# Fitting a nanobody to the strand edge and helices of ParE

This site on ParE, the toxin of the parDE type II toxin-antitoxin system from Bacillota, posed a mixed chemical problem. A strand offered backbone hydrogen bonds, and neighbouring helices offered hydrophobic side chains, but both positive and negative charges surrounded them. A binder had to cover the greasy part while accommodating that rim.

Nothing here was measured experimentally: all structures and binding effects were computed predictions.

Target sequence: MRIEISRQAEKDLAKIEMPIRKRIIKELLDLENSLAGKDIKKLKGEIDRWRLRVGDYHIIMTIDQDKVIILVLHIGHRREIYR

Starting nanobody (VHH): QVQLQESGGGLVQAGGSLRLSCAASGSISSRNPMGWYRQAPGKEREFVAGIIIGDYEIYADSVKGRFTISRDNAKNTVYLQMNSLKPEDTAVYYCAVSKNSDLYTGPFEPKNMDYWGQGTQVTVSS

Folding the sequences together gives this model.
């Protein structure tokens, strides 16, 4: 799978402190080879929206199996989704 | 169009340190992968260290623990701190940048880099 990062996700990454940011990027790099063993859920009620969890962070993405592309849409702390 | 200028090379004794700089001008941002490569006479150009989006660092096995890459995003400048230098580190060091900001395996293969600097000589004497 090819991993593309949206402009919004780029901004989100810049706000995250370095140790956690490095972990998120490593998890995304791993997706290139396999989705296996990753904490990924399809979001209910939305078309082609998936959530990868890394610690306290949620990575929202689309997965296009035909083009073999994952587009990372945004990244946020799980508590931020209640604001 | 992007222009890269390396600096900081020179002659140093084994065990010493050098800091290389690469200033990028033109349409480039912290989103673009930047890397250091080296080429000794008669050898193929090899990857040394790279930095990608989010300041994620990647190192060749031969330099891990001795070299540190960093980036000043405000200046579009990447640095290579080289410690514990050995004669086998002697080479021309090149900076390169890719316009491809996608996350993918092997972004630092030389064929994937779009712009190259002129190189700076590093010579490590015994």
């Amino acid at each position: 799978m090819r991993i593309e990062i949206s402009r919004q996700a780029e901004k989100d990454l810049a706000k995250i402190e370095m140790p956690i940011r490095k972990r998120i990027i490593k998890e995304l790099l791993d997706l290139e080879n396999s989705l296996a063993g990753k904490d990924i859920k399809k979001l209910k009620g939305e078309i082609d929206r998936w959530r990868l969890r890394v610690g306290d962070y949620h990575i929202i993405m689309t997965i296009d199996q035909d083009k073999v592309i994952i587009l990372v849409l945004h990244i946020g702390h799980r508590r931020e989704i209640y604001r | 169009q992007v222009q890269l200028q390396e600096s900081g090379g020179g002659l140093v004794q084994a065990g010493g340190s050098l800091r290389l700089s690469c200033a990028a001008s033109g349409s480039i941002s912290s989103r673009n992968p930047m890397g250091w490569y080296r080429q000794a006479p008669g050898k193929e150009r090899e990857f040394v260290a790279g930095i990608i989006i989010g300041d994620y660092e990647i190192y060749a096995d031969s330099v891990k623990g001795r070299f540190t890459i960093s980036r000043d995003n405000a200046k579009n400048t990447v640095y290579l701190q080289m410690n514990s230098l050995k004669p086998e580190d002697t080479a021309v060091y090149y900076c390169a940048v890719s316009k491809n900001s996608d996350l993918y395996t092997g972004p630092f293969e030389p064929k994937n880099m779009d712009y190259w600097g002129q190189g700076t000589q590093v010579t490590v004497s015994s």

Numbering is sequential along each chain, with no antibody scheme applied.

In the starting model, R31 in the binder's CDR1 formed a salt bridge with target E10 and a hydrogen bond to the target I5 backbone. In CDR2, I53 rested on target I5 and E10, while Y56 lay across target K22, I25, K26 and L29. In CDR3, D102 paired with target R2, L103 bonded backbone to backbone with target I3, and T105 hydrogen-bonded to target E32.

All swaps were in the binder. Each variant was built from and compared with the template, meaning the best design up to that point.

## I53V+D102T+L103Y

Predicted binding for I53V+D102T+L103Y was weaker than for the template. The swaps shortened a CDR2 side chain touching target I5 and E10, removed the charge paired with target R2, and put a ring where leucine had met target I3, L28 and L29. The variant could not be placed reliably, so no single swap could be blamed.

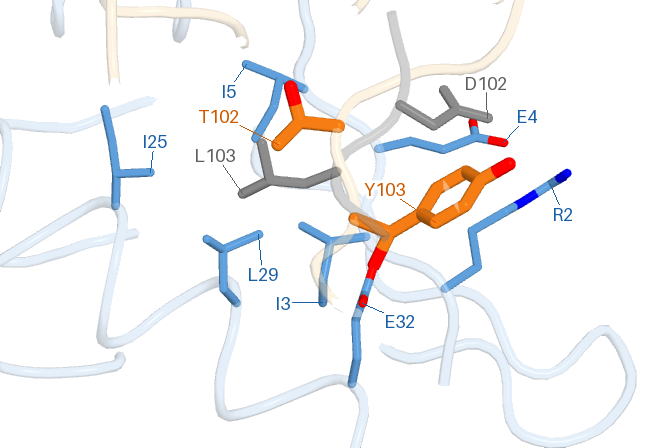
L103Y and D102T near target R2, I3, E4 and L29, with old side chains gray, new ones orange and target residues blue. Throughout, dashed lines are the polar contacts of just the one model drawn; the text counts only contacts that most of the models share.

## L103Y

Honestly, L103Y alone looked like a big step backward in the prediction. Leucine had fitted against target I3, L28 and L29, whereas tyrosine left the binding geometry uncertain. The larger, stiffer side chain may have been hard to accommodate with the loops as they then stood.

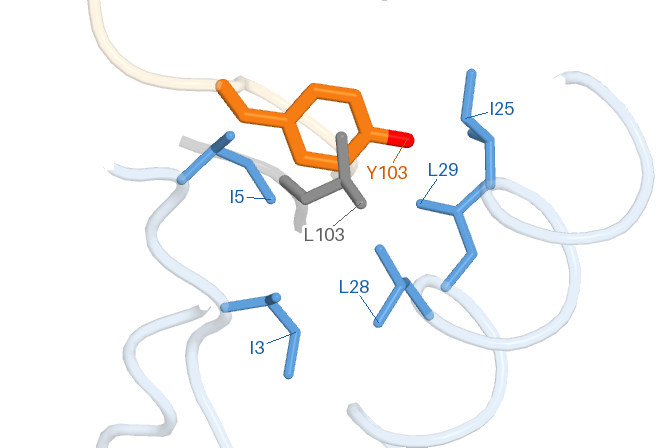
L103Y laid onto the earlier design's pose, beside target I3, I5, I25, L28 and L29.

## I53R

The predicted consequence of I53R was greatly weakened binding. Isoleucine had covered target I5 and E10. Arginine could in principle pair with that glutamate, but no dependable pose emerged. A long, charged side chain probably suited this partly hydrophobic spot poorly.

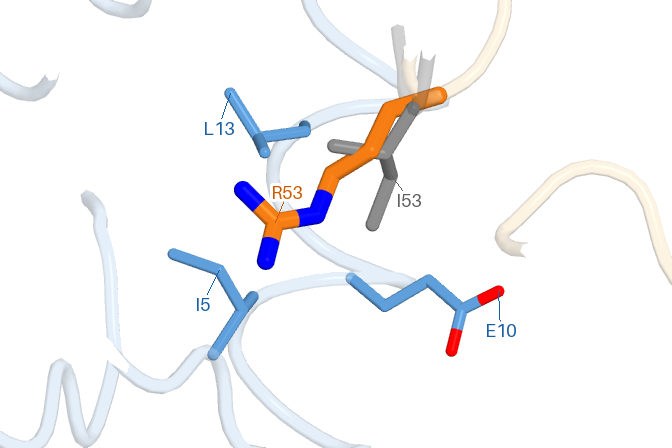
I53R laid onto the earlier design's pose, beside target I5, E10 and L13.

## S30H+D102T+L103Y

The predicted effect of S30H+D102T+L103Y was much weaker binding. Binder S30 had only grazed target E10, while D102 and L103 had held the target strand. The new arrangement was unresolved. L103Y had already fared badly alone on this template, so the result said little about histidine or threonine.

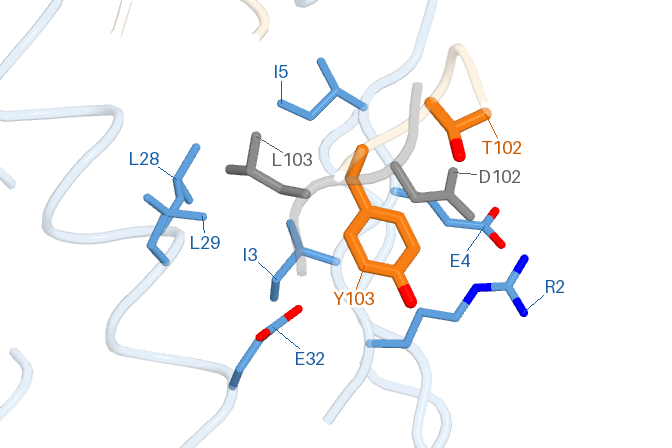
L103Y and D102T beside target R2, I3, E4, I5, L28 and L29.

## N100D

When N100D was introduced, predicted binding declined. Neither asparagine nor aspartate made a lasting target contact from this CDR3 position. Binder D102, however, now touched target E4, a like charge. One reading is that the swap added negative charge to an already acidic neighbourhood without finding it a partner.

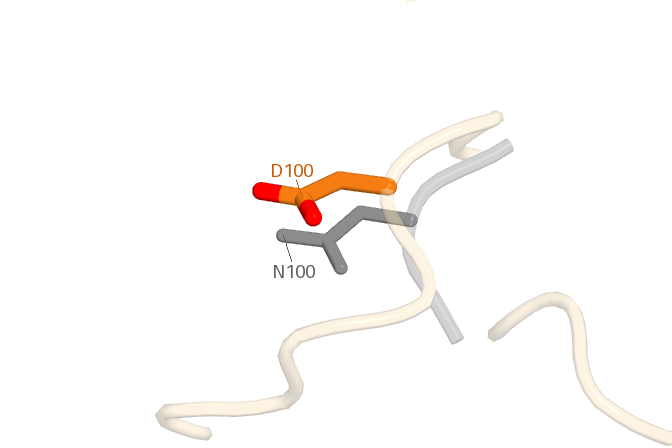
N100D, with no target residue close enough to be drawn.

## L103Q

Computationally, the binder carrying L103Q bound far less favorably than the template. Glutamine is near leucine in size but ends in a polar amide, and the model no longer settled on a position. Burying that amide against target I3, L28 and L29 would presumably cost it hydrogen bonds to water.

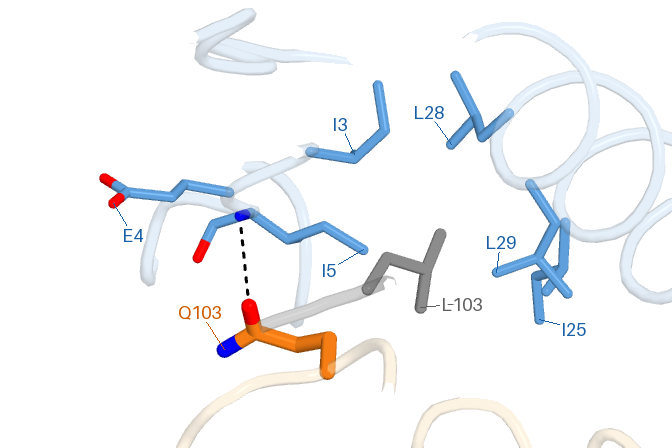
L103Q beside target I3, I5, I25, L28 and L29.

## N100D+D102T+P107M

Predicted binding strength for N100D+D102T+P107M was far higher than for the template. Binder D100 now formed the salt bridge with target R2. T102 kept touching that arginine and hydrogen-bonded to it, without aspartate's charge clash with target E4. M107 just brushed target L29, where proline had made no consistent contact.

Elsewhere, binder I52 reached target L29 and Y104 met target R2, while L103 let go of target L28. Moving the acid from 102 to 100 plausibly kept the attraction and shed the repulsion, which would explain why N100D alone had not helped. The individual shares could not be separated, and all three swaps entered the template.

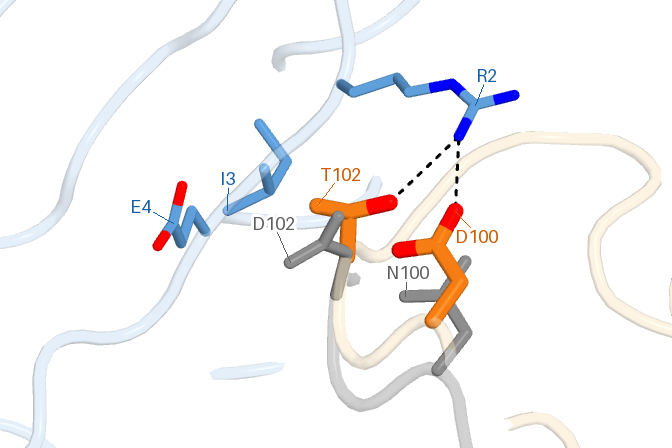
D102T and N100D beside target R2, I3 and E4.

## I52L+L103N

Honestly, I52L+L103N looked like a major setback in the model. Both original side chains had leaned on target L29, and the variant had no trustworthy placement. Asparagine's polarity may have hurt as glutamine's seemed to, though the altered branching at 52 could also have contributed.

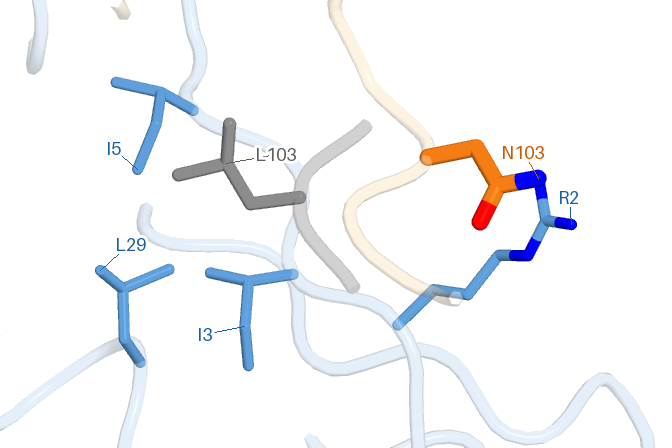
L103N laid onto the earlier design's pose, beside target R2, I3, I5 and L29.

## L103V

The computed consequence of L103V was weakened binding. Valine kept the backbone bond to target I3 and the contact with target L29, but binder I52 lost its own hold on L29. Hydrophobic character apparently preserved the pose, while the shorter side chain supported the surrounding packing less well.

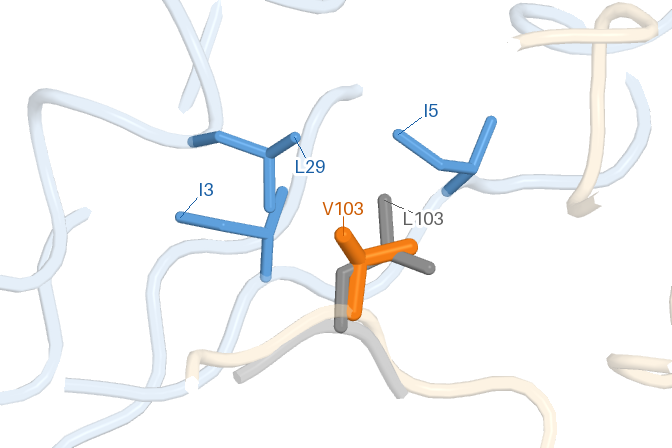
L103V beside target I3, I5 and L29.

## I53L+Y104F

The expected effect of I53L+Y104F was a steep drop in binding. Binder L53 touched target E10 and I25 but no longer I5. Position 104 left target R2, and its phenylalanine bonded to the target I3 backbone and settled among I3, I25, L28 and L29, suggesting that CDR3 had shifted along the strand.

Binder D55 gained contact with target M18 and a salt bridge to R21. However, binder I52 lost target L29, and the bridge from binder D100 to target R2 broke. The new contacts apparently did not repay those losses.

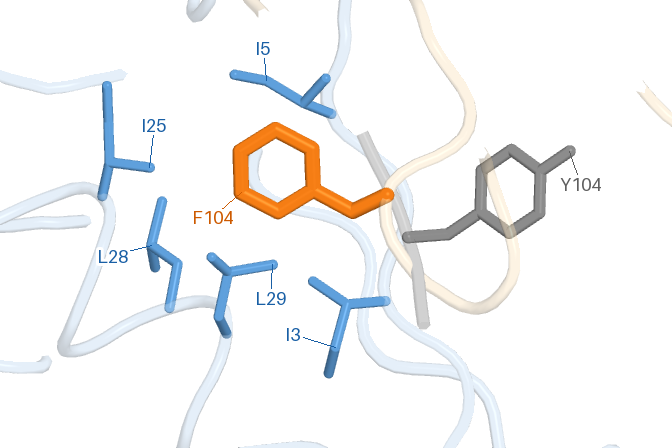
Y104F beside target I3, I5, I25, L28 and L29, with the old binder laid onto the new pose.

## Y56E+D100S+L103D

When Y56E+D100S+L103D was introduced, predicted binding fell sharply. The swaps removed the ring spanning target K22, I25, K26 and L29, the acid paired with target R2, and the leucine against target L29. No convincing complex formed in the model. Glutamate might seem a match for the lysines, but any of these losses could have outweighed that attraction.

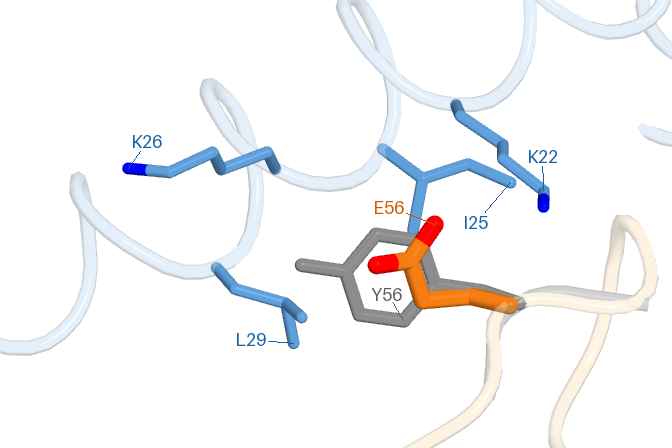
Y56E laid onto the earlier design's pose, beside target K22, I25, K26 and L29.

## S29D+L103Y

Computationally, the binder carrying S29D+L103Y bound more favorably than the template. Binder S29 had lacked a regular partner, whereas D29 formed a salt bridge with target R7, despite sitting near the like-charged E10. Y103 retained the backbone bond to target I3 and contact with L29, and also reached I5. Binder R31 gained packing against target I5, and I53 against target I25.

Tyrosine therefore fitted here after faring poorly on the starting design. The remodelled CDR3 or the new CDR1 salt bridge may have made the difference, but neither was isolated. Both swaps were carried forward.

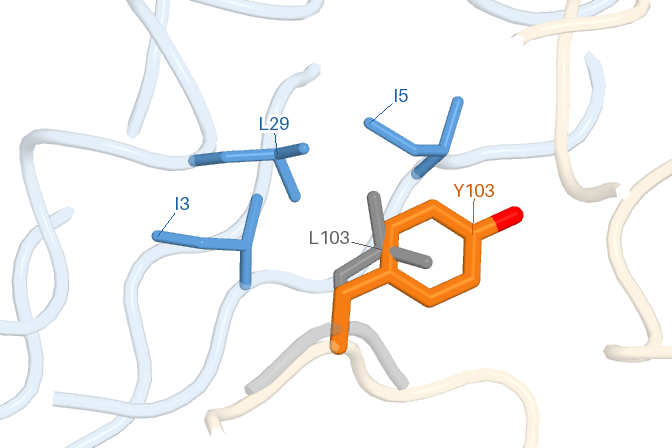
L103Y beside target I3, I5 and L29.

## S30K+T102E

Predicted binding strength for S30K+T102E was far below the template's. Binder S30 had by now been hydrogen-bonding to target E10, which lysine hardly reached despite its opposite charge. E102 made a salt bridge with target R2 but put negative charge back beside target E4. The lost hydrogen bond and the renewed repulsion were both plausible causes.

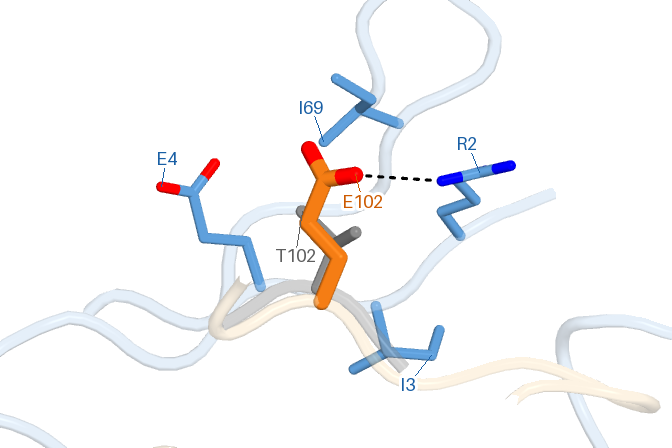
T102E beside target R2, I3, E4 and I69.

## I53V

Honestly, I53V looked like an improvement in the prediction. Valine kept isoleucine's contacts with target I5, E10 and L13 and gave up I25, while binder R31 gained contact with target S6. The contacts did not fully explain the gain, though a smaller side chain with the same beta branching may have let CDR1 and CDR2 seat more comfortably. I53V joined the template.

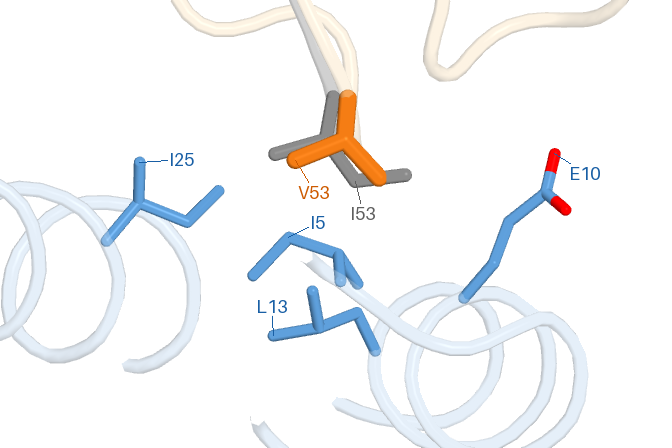
I53V beside target I5, E10, L13 and I25.

## D29N+T102L

The consequence of D29N+T102L was much weaker predicted binding. Neutral N29 lost the salt bridge to target R7. L102 still touched target E4 but had neither threonine's hydrogen bond nor its packing with R2. Binder Y103 gained contact with target I3, yet R31 slipped off target I5 and S6, and V53 off I5. Removing both polar anchors probably loosened the packing between them.

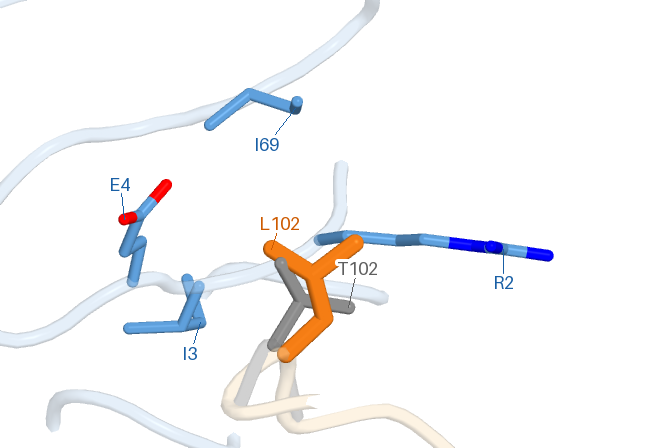
T102L beside target R2, I3, E4 and I69.

## I52V

The modelled effect of I52V was a large loss of binding. Isoleucine had reached target L29, whereas valine, one carbon shorter, kept no persistent target contact. The trim that helped at binder position 53 seemed to remove necessary reach at 52.

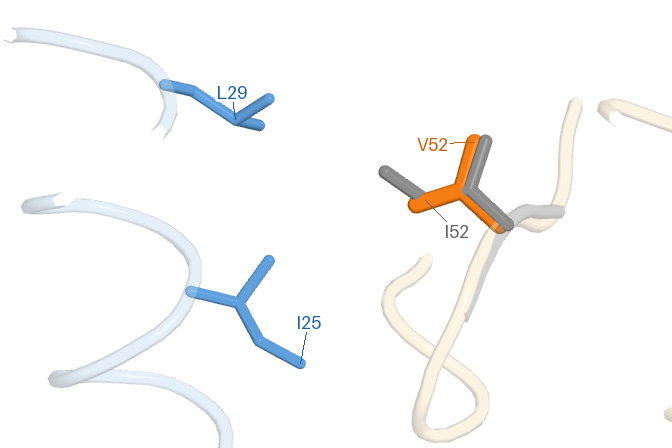
I52V beside target I25 and L29.

## The resulting design and what ParE favored

The best design overall carried S29D+I53V+N100D+D102T+L103Y+P107M. It had a confidently modelled interface and was predicted to bind far better than the start.

Final sequence: QVQLQESGGGLVQAGGSLRLSCAASGSIDSRNPMGWYRQAPGKEREFVAGIIVGDYEIYADSVKGRFTISRDNAKNTVYLQMNSLKPEDTAVYYCAVSKDSTYYTGMFEPKNMDYWGQGTQVTVSS

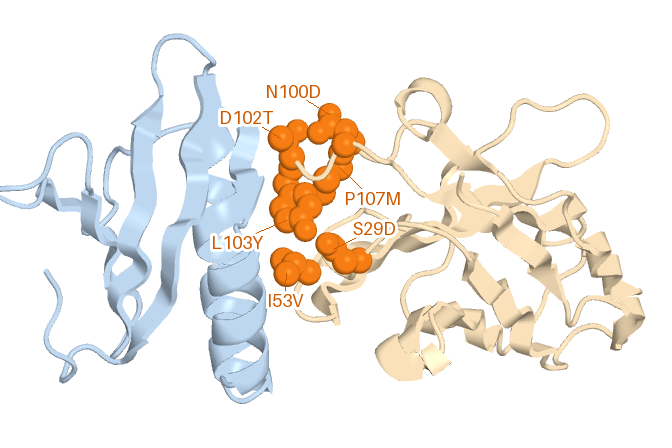
The whole final complex, with the target pale blue, the binder pale orange and side chains that differ from the start as orange spheres.

At the target strand, the predictions favored an acid at binder 100 for target R2, together with a small, neutral hydrogen-bonding residue at 102. Binder Y104 also lay against R2. Position 103 supplied the backbone bond to target I3 and preferred a substantial hydrophobic side chain: leucine, or tyrosine in the later design with D29. Binder T105 held target E32.

In CDR1, the favored set was D29 for target R7, with S30 and R31 for target E10. In CDR2, it was isoleucine at 52 to reach target L29 and compact valine at 53 against target I5, E10 and L13. The binder G54 backbone bonded to target R21, and Y56 covered the helix from target K22 to L29.

The predictions argued against shortening binder 52, putting arginine at 53, or using valine or a polar amide at 103. With less certainty, since the evidence came from combined swaps, they also disfavored an acid at 102 beside target E4 and the removal of the polar partners for target R2, R7 and E10.